Side-chain replacements in a minibinder against a plasmid stabilization system protein

The target was a plasmid stabilization system protein from Coriobacteriia.

Target sequence: MTMSYDVSFTEEAIEDLSFLTIYEAQYTFSTERAQARVDELMESISSSLSAFPARIPEKPYGFTDTPRRKFLVGKYAAFYWVDDKTNTVYVERILHSKADFSRIHFGN

Starting sequence of the 80-residue minibinder: MNLNPEERKAVKFYLELVAFAARLVRKAIPFLKNPGNPSKKFRKMKKALEKVEEAMKDPDPDVEKIFEDYMKDMVDIIFN

Folding the sequences together gives this model.
Amino acid sequence: MTMSYDVSFTEEAIEDLSFLTIYEAQYTFSTERAQARVDELMESISSSLSAFPARIPEKPYGFTDTPRRKFLVGKYAAFYWVDDKTNTVYVERILHSKADFSRIHFGN
Amino acid sequence: MNLNPEERKAVKFYLELVAFAARLVRKAIPFLKNPGNPSKKFRKMKKALEKVEEAMKDPDPDVEKIFEDYMKDMVDIIFN
Repeated sequence: MTMSYDVSFTEEAIEDLSFLTIYEAQYTFSTERAQARVDELMESISSSLSAFPARIPEKPYGFTDTPRRKFLVGKYAAFYWVDDKTNTVYVERILHSKADFSRIHFGN
Repeated sequence: MNLNPEERKAVKFYLELVAFAARLVRKAIPFLKNPGNPSKKFRKMKKALEKVEEAMKDPDPDVEKIFEDYMKDMVDIIFN
């Protein structure tokens, strides 16, 4: 069995999380519920990616210079990469999944 | 600034979310790659959020002043 991975967040990912608090409040109408949902999101990302993070294949994305892995959780996506030398997962962005659809708005 | 009761409630709700963001950022610090030396912009943001968190501990907070100070901090972070 593979050892558990440390999950690290970039400053940009933490900033993403802070903005999601405000976004969630638009739909919950409760500060307590918005807080709980964002806490649950962070816990879900951390706990899920600490085990077998390479199970999700890498893909190229338009906003990264190299391929990344995408973990879907509810209406959000965590984009990350795995450093096997340090057994560490680096979560670089946490974005609303609808933002990905905005890149496919041209029906050429 | 003069806020009617509905506007004051909305601004207070927003500031409570800012105070929560301070707690979220603090909880997330150990997960940074270099938690002992975060960037200057990140430190400024964290400080601005923490000022709101502290001010909102008052059972009757000065919502208008807290909001004005927070907006000034955000402008400073964006342009400096």

All complexes described here were modeled, and the binding outcomes were predicted from them rather than measured.

In round 1, with the starting design as the template, the replacement R23E lowered predicted affinity. R23, in the binder's first helix, had only grazed target Q35, yet the glutamate variant could not be placed on the target with confidence. So light a contact explained little, although the charge reversal may have been unfavorable near an acidic surface that included target D39.

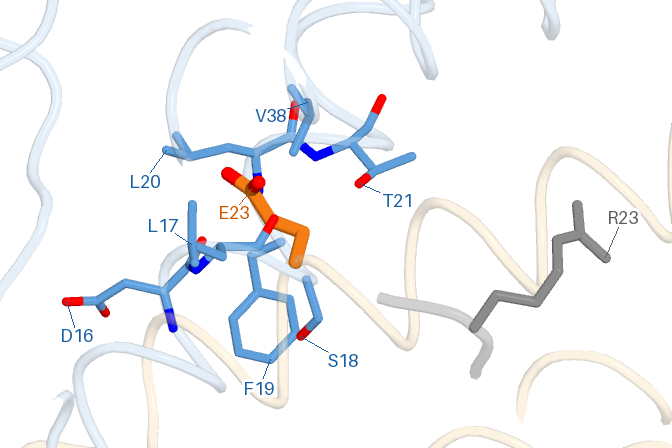
R23E laid onto the template's pose near target L17, T21 and V38, with the old side chain gray, the new one orange and target residues blue. Each close-up shows one of several predicted models, with close polar atoms joined by dashes; some don't hold up in repeat predictions, and the text doesn't count them.

Round 2 made Y14K in the same helix, and computed binding went down. The tyrosine had rested against target I22, whereas lysine left the complex without a reliable arrangement. A flexible, charged side chain was probably a poor substitute for an aromatic ring against that nonpolar residue.

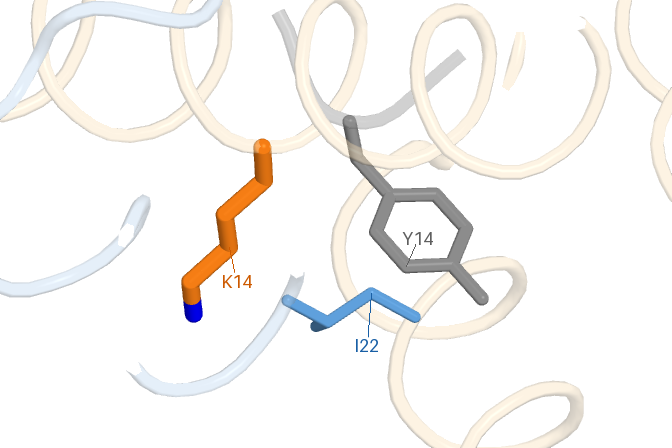
Y14K beside target I22.

With L17V, in round 3, predicted affinity stayed about the same, and the template kept its leucine. Binder L17, in the first helix, had touched target A25 and T31. Valine retained both and also met target T21 and I22. The site apparently accepted a smaller hydrophobic residue, but the added neighbors brought no clear benefit.

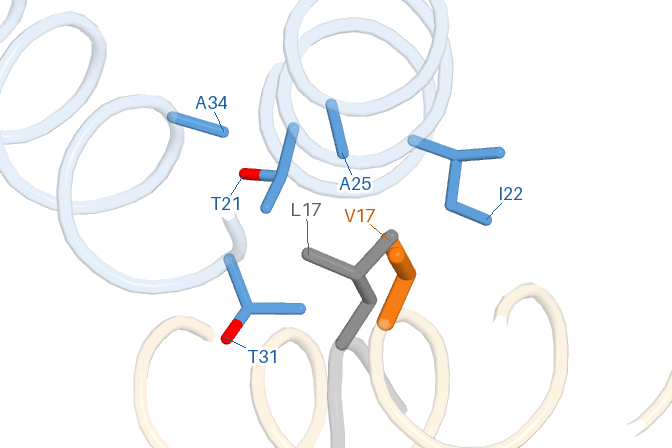
L17V among target T21, I22, A25 and T31.

The F42A variant of round 4 was predicted to bind worse. From the binder's second helix, F42 had lain against target E11 and I14. With alanine there was no convincing model of the complex, presumably because a methyl group could not fill the space left by the ring.

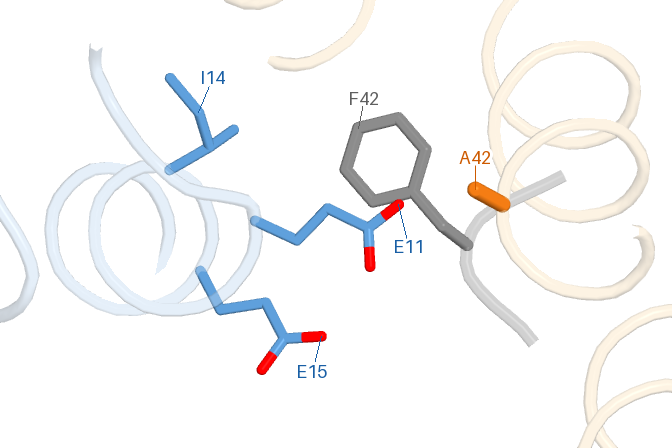
F42A with target E11, I14 and E15.

Round 5 tried F42N, and predicted affinity fell. Asparagine likewise gave no dependable binding mode in place of the ring's packing against target E11 and I14. Although larger than alanine, it was polar, and the two results suggested a need for a broad nonpolar surface here.

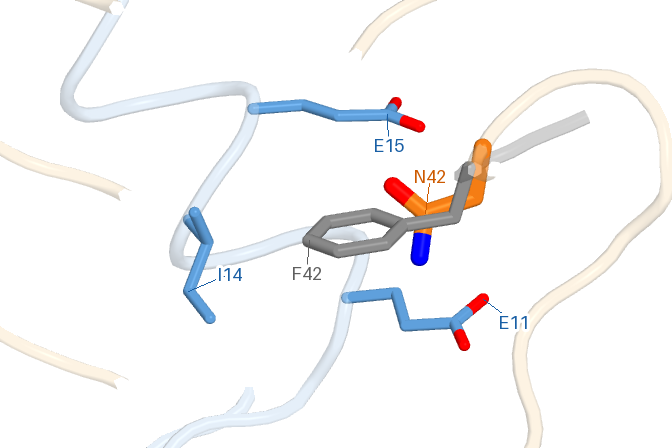
F42N overlaid on the template's pose, with target E11, I14 and E15.

In round 6, A28W left computed binding essentially unchanged and was not adopted. The first-helix alanine had contacted target I14, while tryptophan reached target L17 and M42 instead. Binder L24 picked up target T21, and binder K33 formed a backbone hydrogen bond with target F9, but binder F31 lost its contact with target M42. These gains and losses may have canceled out.

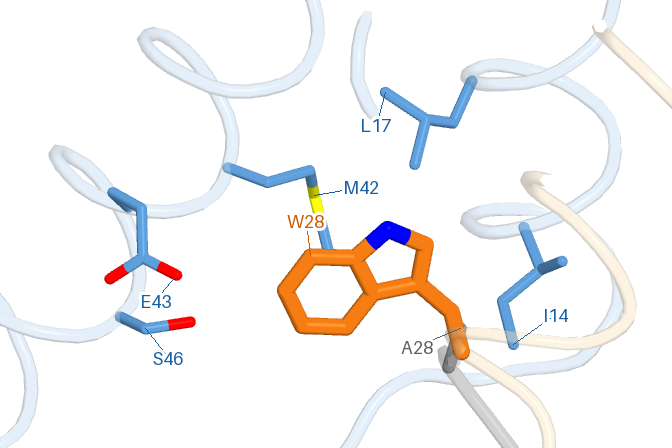
A28W near target I14, L17 and M42.

Round 7 introduced S39H, and computed binding went down. In the loop between the binder's helices, S39 had held target E11 through both backbone and side-chain hydrogen bonds. The histidine variant's placement was uncertain. Histidine can also form hydrogen bonds, but its ring probably could not match the short reach of serine's hydroxyl.

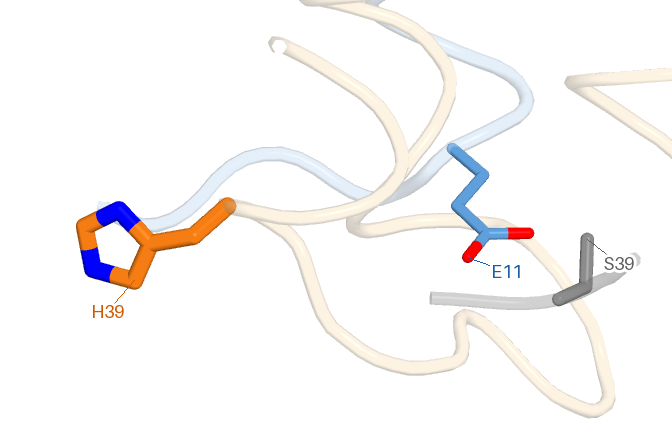
S39H superimposed on the template's pose beside target E11.

For L17Y, in round 8, predicted affinity fell. The leucine's packing against target A25 and T31 gave way to a poorly defined complex. Since valine had been tolerated at this binder position, tyrosine was likely too bulky to fit against the target helix.

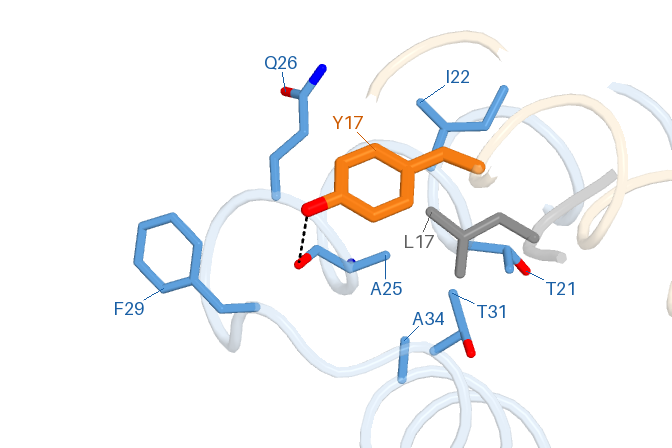
L17Y with target I22, A25, Q26, F29 and T31.

Round 9 tested F20A, and predicted affinity rose. The first-helix phenylalanine had leaned on target T21 and Q35, and alanine kept only the latter. Elsewhere, binder R23 gained a hydrogen bond to target Q35, binder K27 met target M42, and binder K33 paired its backbone with that of target F9. Removing the ring may have let the binder settle more comfortably. F20A entered the template.

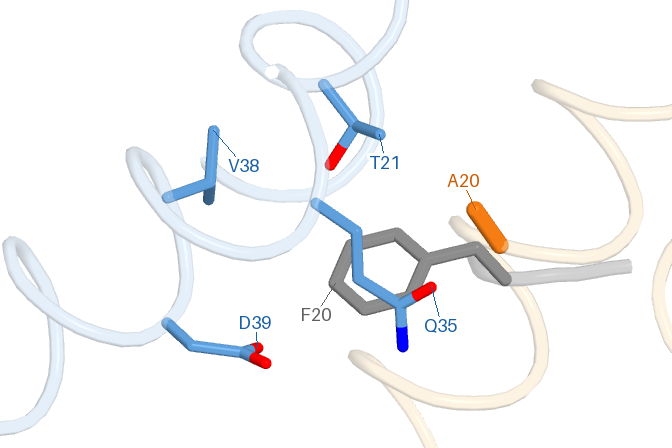
F20A facing target T21, Q35, V38 and D39.

In round 10, computed binding went up with K33P, which was also carried forward. The loop lysine had made backbone hydrogen bonds to target S8 and F9 and touched target Y90. Proline retained just the Y90 contact, and binder F31 lost a hydrogen bond to target S8. The contacts did not account for the improvement, though proline may have stiffened the loop in a useful shape.

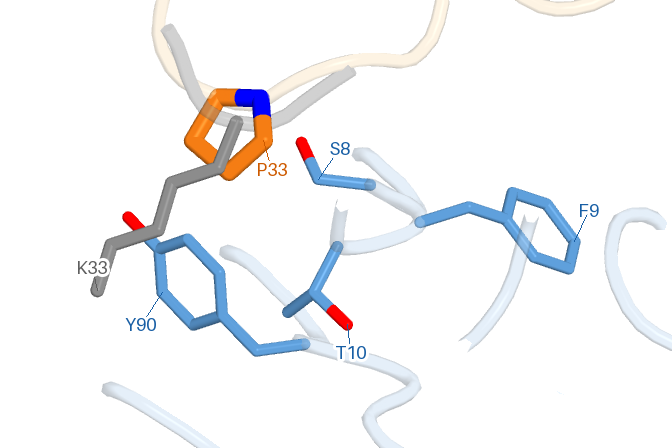
K33P alongside target S8, F9, T10 and Y90.

The L32G variant of round 11 was predicted to bind far worse. This loop leucine had covered target E11 and I14, and with glycine no trustworthy complex emerged. Glycine removed the hydrophobic side chain and allowed more backbone freedom, either of which could have unsettled the loop.

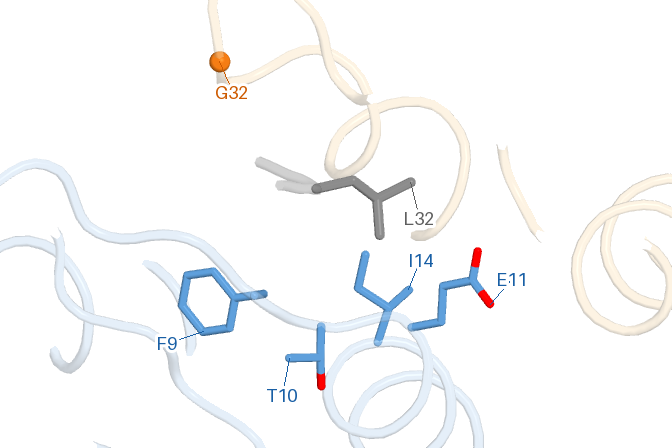
L32G laid onto the template's pose, with target F9, T10, E11 and I14.

Round 12 made F42H, and predicted affinity fell sharply. Phenylalanine had packed against target E11 and I14, but histidine left the binder's position in doubt. A ring alone was evidently insufficient. Like alanine and asparagine, histidine offered less nonpolar surface, which may have been their shared weakness.

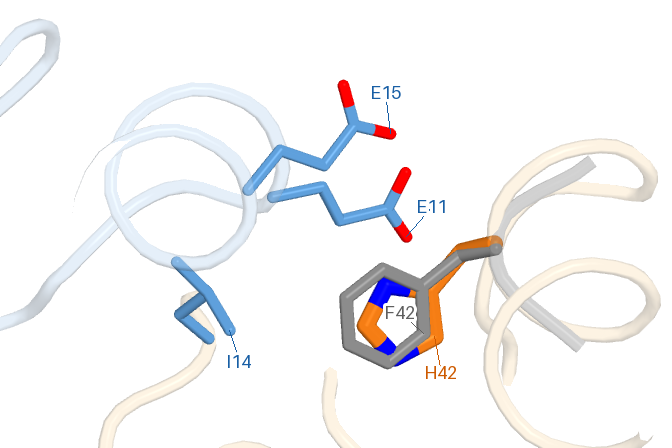
F42H next to target E11, I14 and E15.

With K27E, in round 13, computed binding went down. The first-helix lysine had formed a salt bridge with target D39, and glutamate put a negative charge beside that same carboxylate. Exchanging attraction for repulsion was the likely cause.

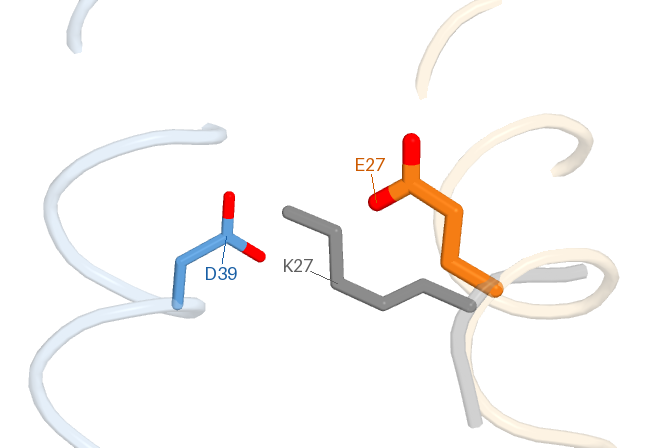
K27E opposite target D39.

Round 14 tried L32F, and computed binding went down steeply. Leucine's fit against target E11 and I14 was replaced by an ill-determined interface. Together with the glycine result, this implied that the loop position needed a side chain of particular size and shape, and that hydrophobicity alone would not do.

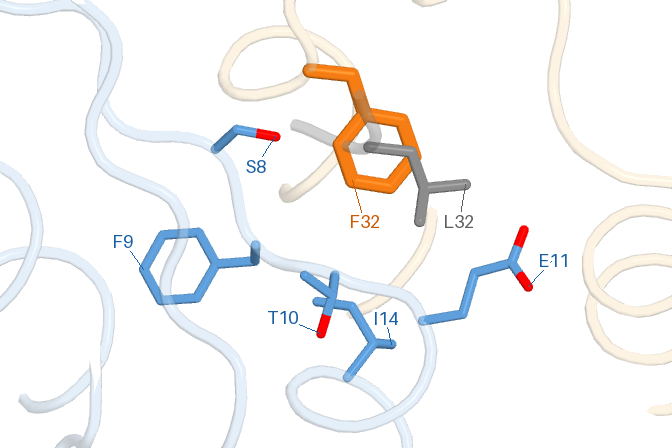
L32F with target S8, F9, T10, E11 and I14.

In round 15, the V25Q variant was predicted to bind worse. In the template's first helix, valine had only brushed target I14 and S18. Glutamine packed against the former and hydrogen-bonded to the latter, while binder M45 lost contact with target E15. That loss, or the cost of partly burying an amide, may have outweighed the new bond.

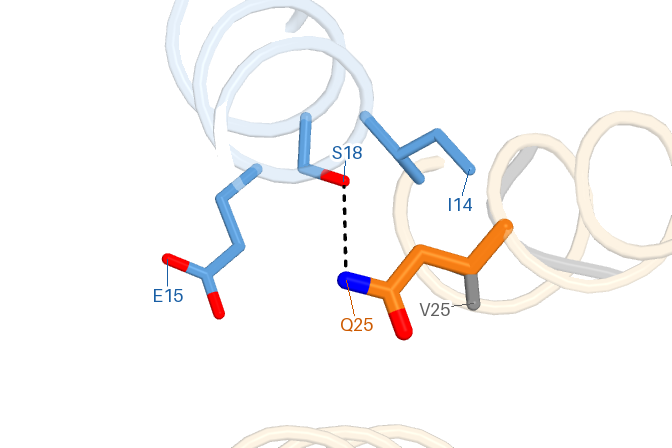
V25Q near target I14, E15 and S18.

Round 16 introduced P5E, and predicted affinity held about level, so the template was unchanged. At this position near the start of the binder's first helix, neither proline nor glutamate made any lasting contact with the target, which probably explained the indifference.

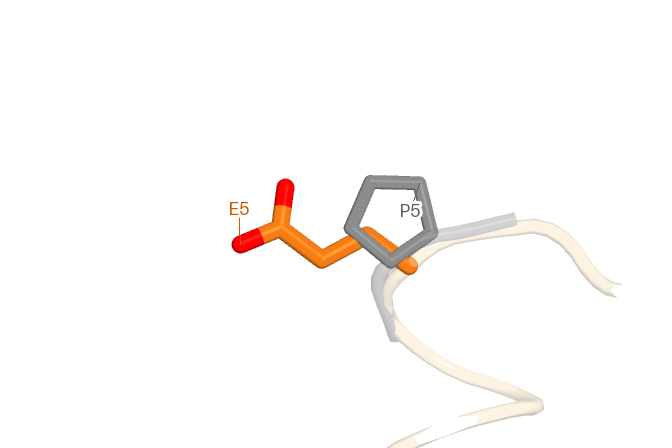
P5E, with no target residue near enough to be drawn.

With L17S, in round 17, predicted affinity rose greatly, and the variant became the template. The binder's leucine had been touching target I22, A25 and T31. Serine kept I22 and formed a hydrogen bond with target Q26. Binder F13, A20 and A21 also gained packing against target Q26, T31 and I22, respectively. A small polar residue seemingly let the helices nestle together while supplying a bond that valine could not, although valine and tyrosine had been tested on an earlier template.

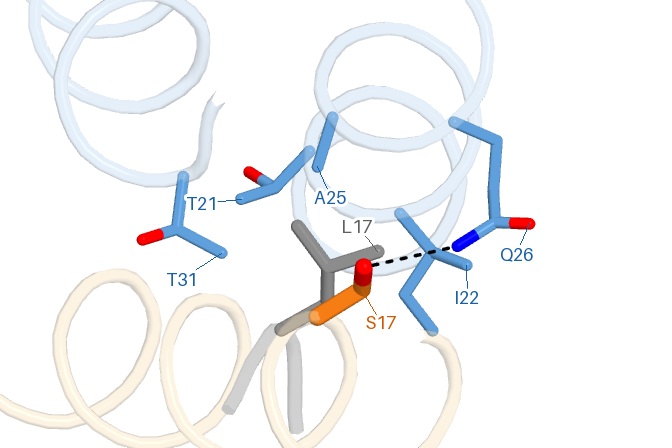
L17S among target T21, I22, A25, Q26 and T31.

Round 18 tested L24R, which was predicted to bind far worse. Binder L24, in the first helix, had sat against target L17 and V38, and the arginine variant found no well-supported placement. Pushing a long, charged side chain into this hydrophobic patch was probably too costly.

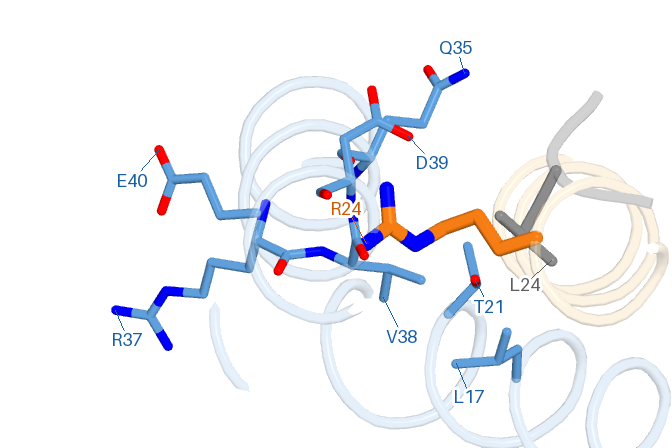
L24R overlaid on the template's pose, with target L17, T21, Q35, V38 and D39.

The best design overall was that of round 17, carrying F20A/K33P/L17S. It was predicted to bind far better than the starting design, and its interface was modeled with confidence.

Final sequence: MNLNPEERKAVKFYLESVAAAARLVRKAIPFLPNPGNPSKKFRKMKKALEKVEEAMKDPDPDVEKIFEDYMKDMVDIIFN

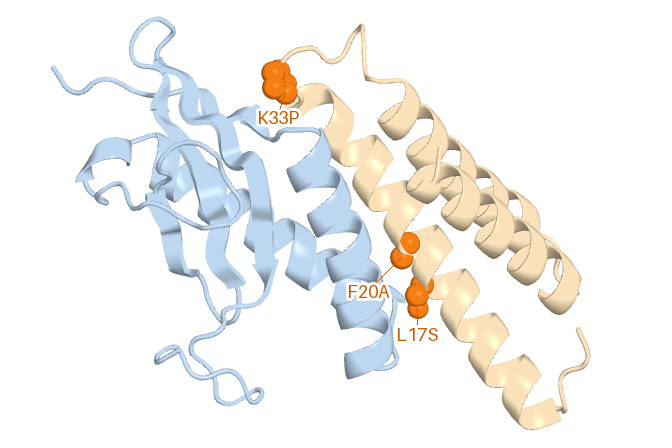
The whole final complex, with the target pale blue, the binder pale orange and the side chains that differ from the start as orange spheres.

The predictions favored a binder that covered the target's nonpolar residues with well-fitted side chains: Y14 against target I22, L24 against target L17 and V38, and L32 and F42 around target E11 and I14, with valine preferred to glutamine at binder position 25. They also favored specific polar partners, namely serine at binder position 17 for target Q26, a positive charge at 27 for target D39, and serine at 39 for target E11. Alanine suited binder position 20, and proline suited 33, beside target S8 and Y90. Binder F13, against target A25, Q26, F29, S30 and T31, and binder F31, paired with target F9, were also part of the modeled interface, although neither was varied.

On the binder, the predictions disfavored aromatic bulk at positions 17, 20 and 32, glycine at 32, histidine at 39, and smaller or more polar residues at 42. They also weighed against negative charge at 23 and 27, and against positive charge at 14 and 24, where the target presented a hydrophobic surface.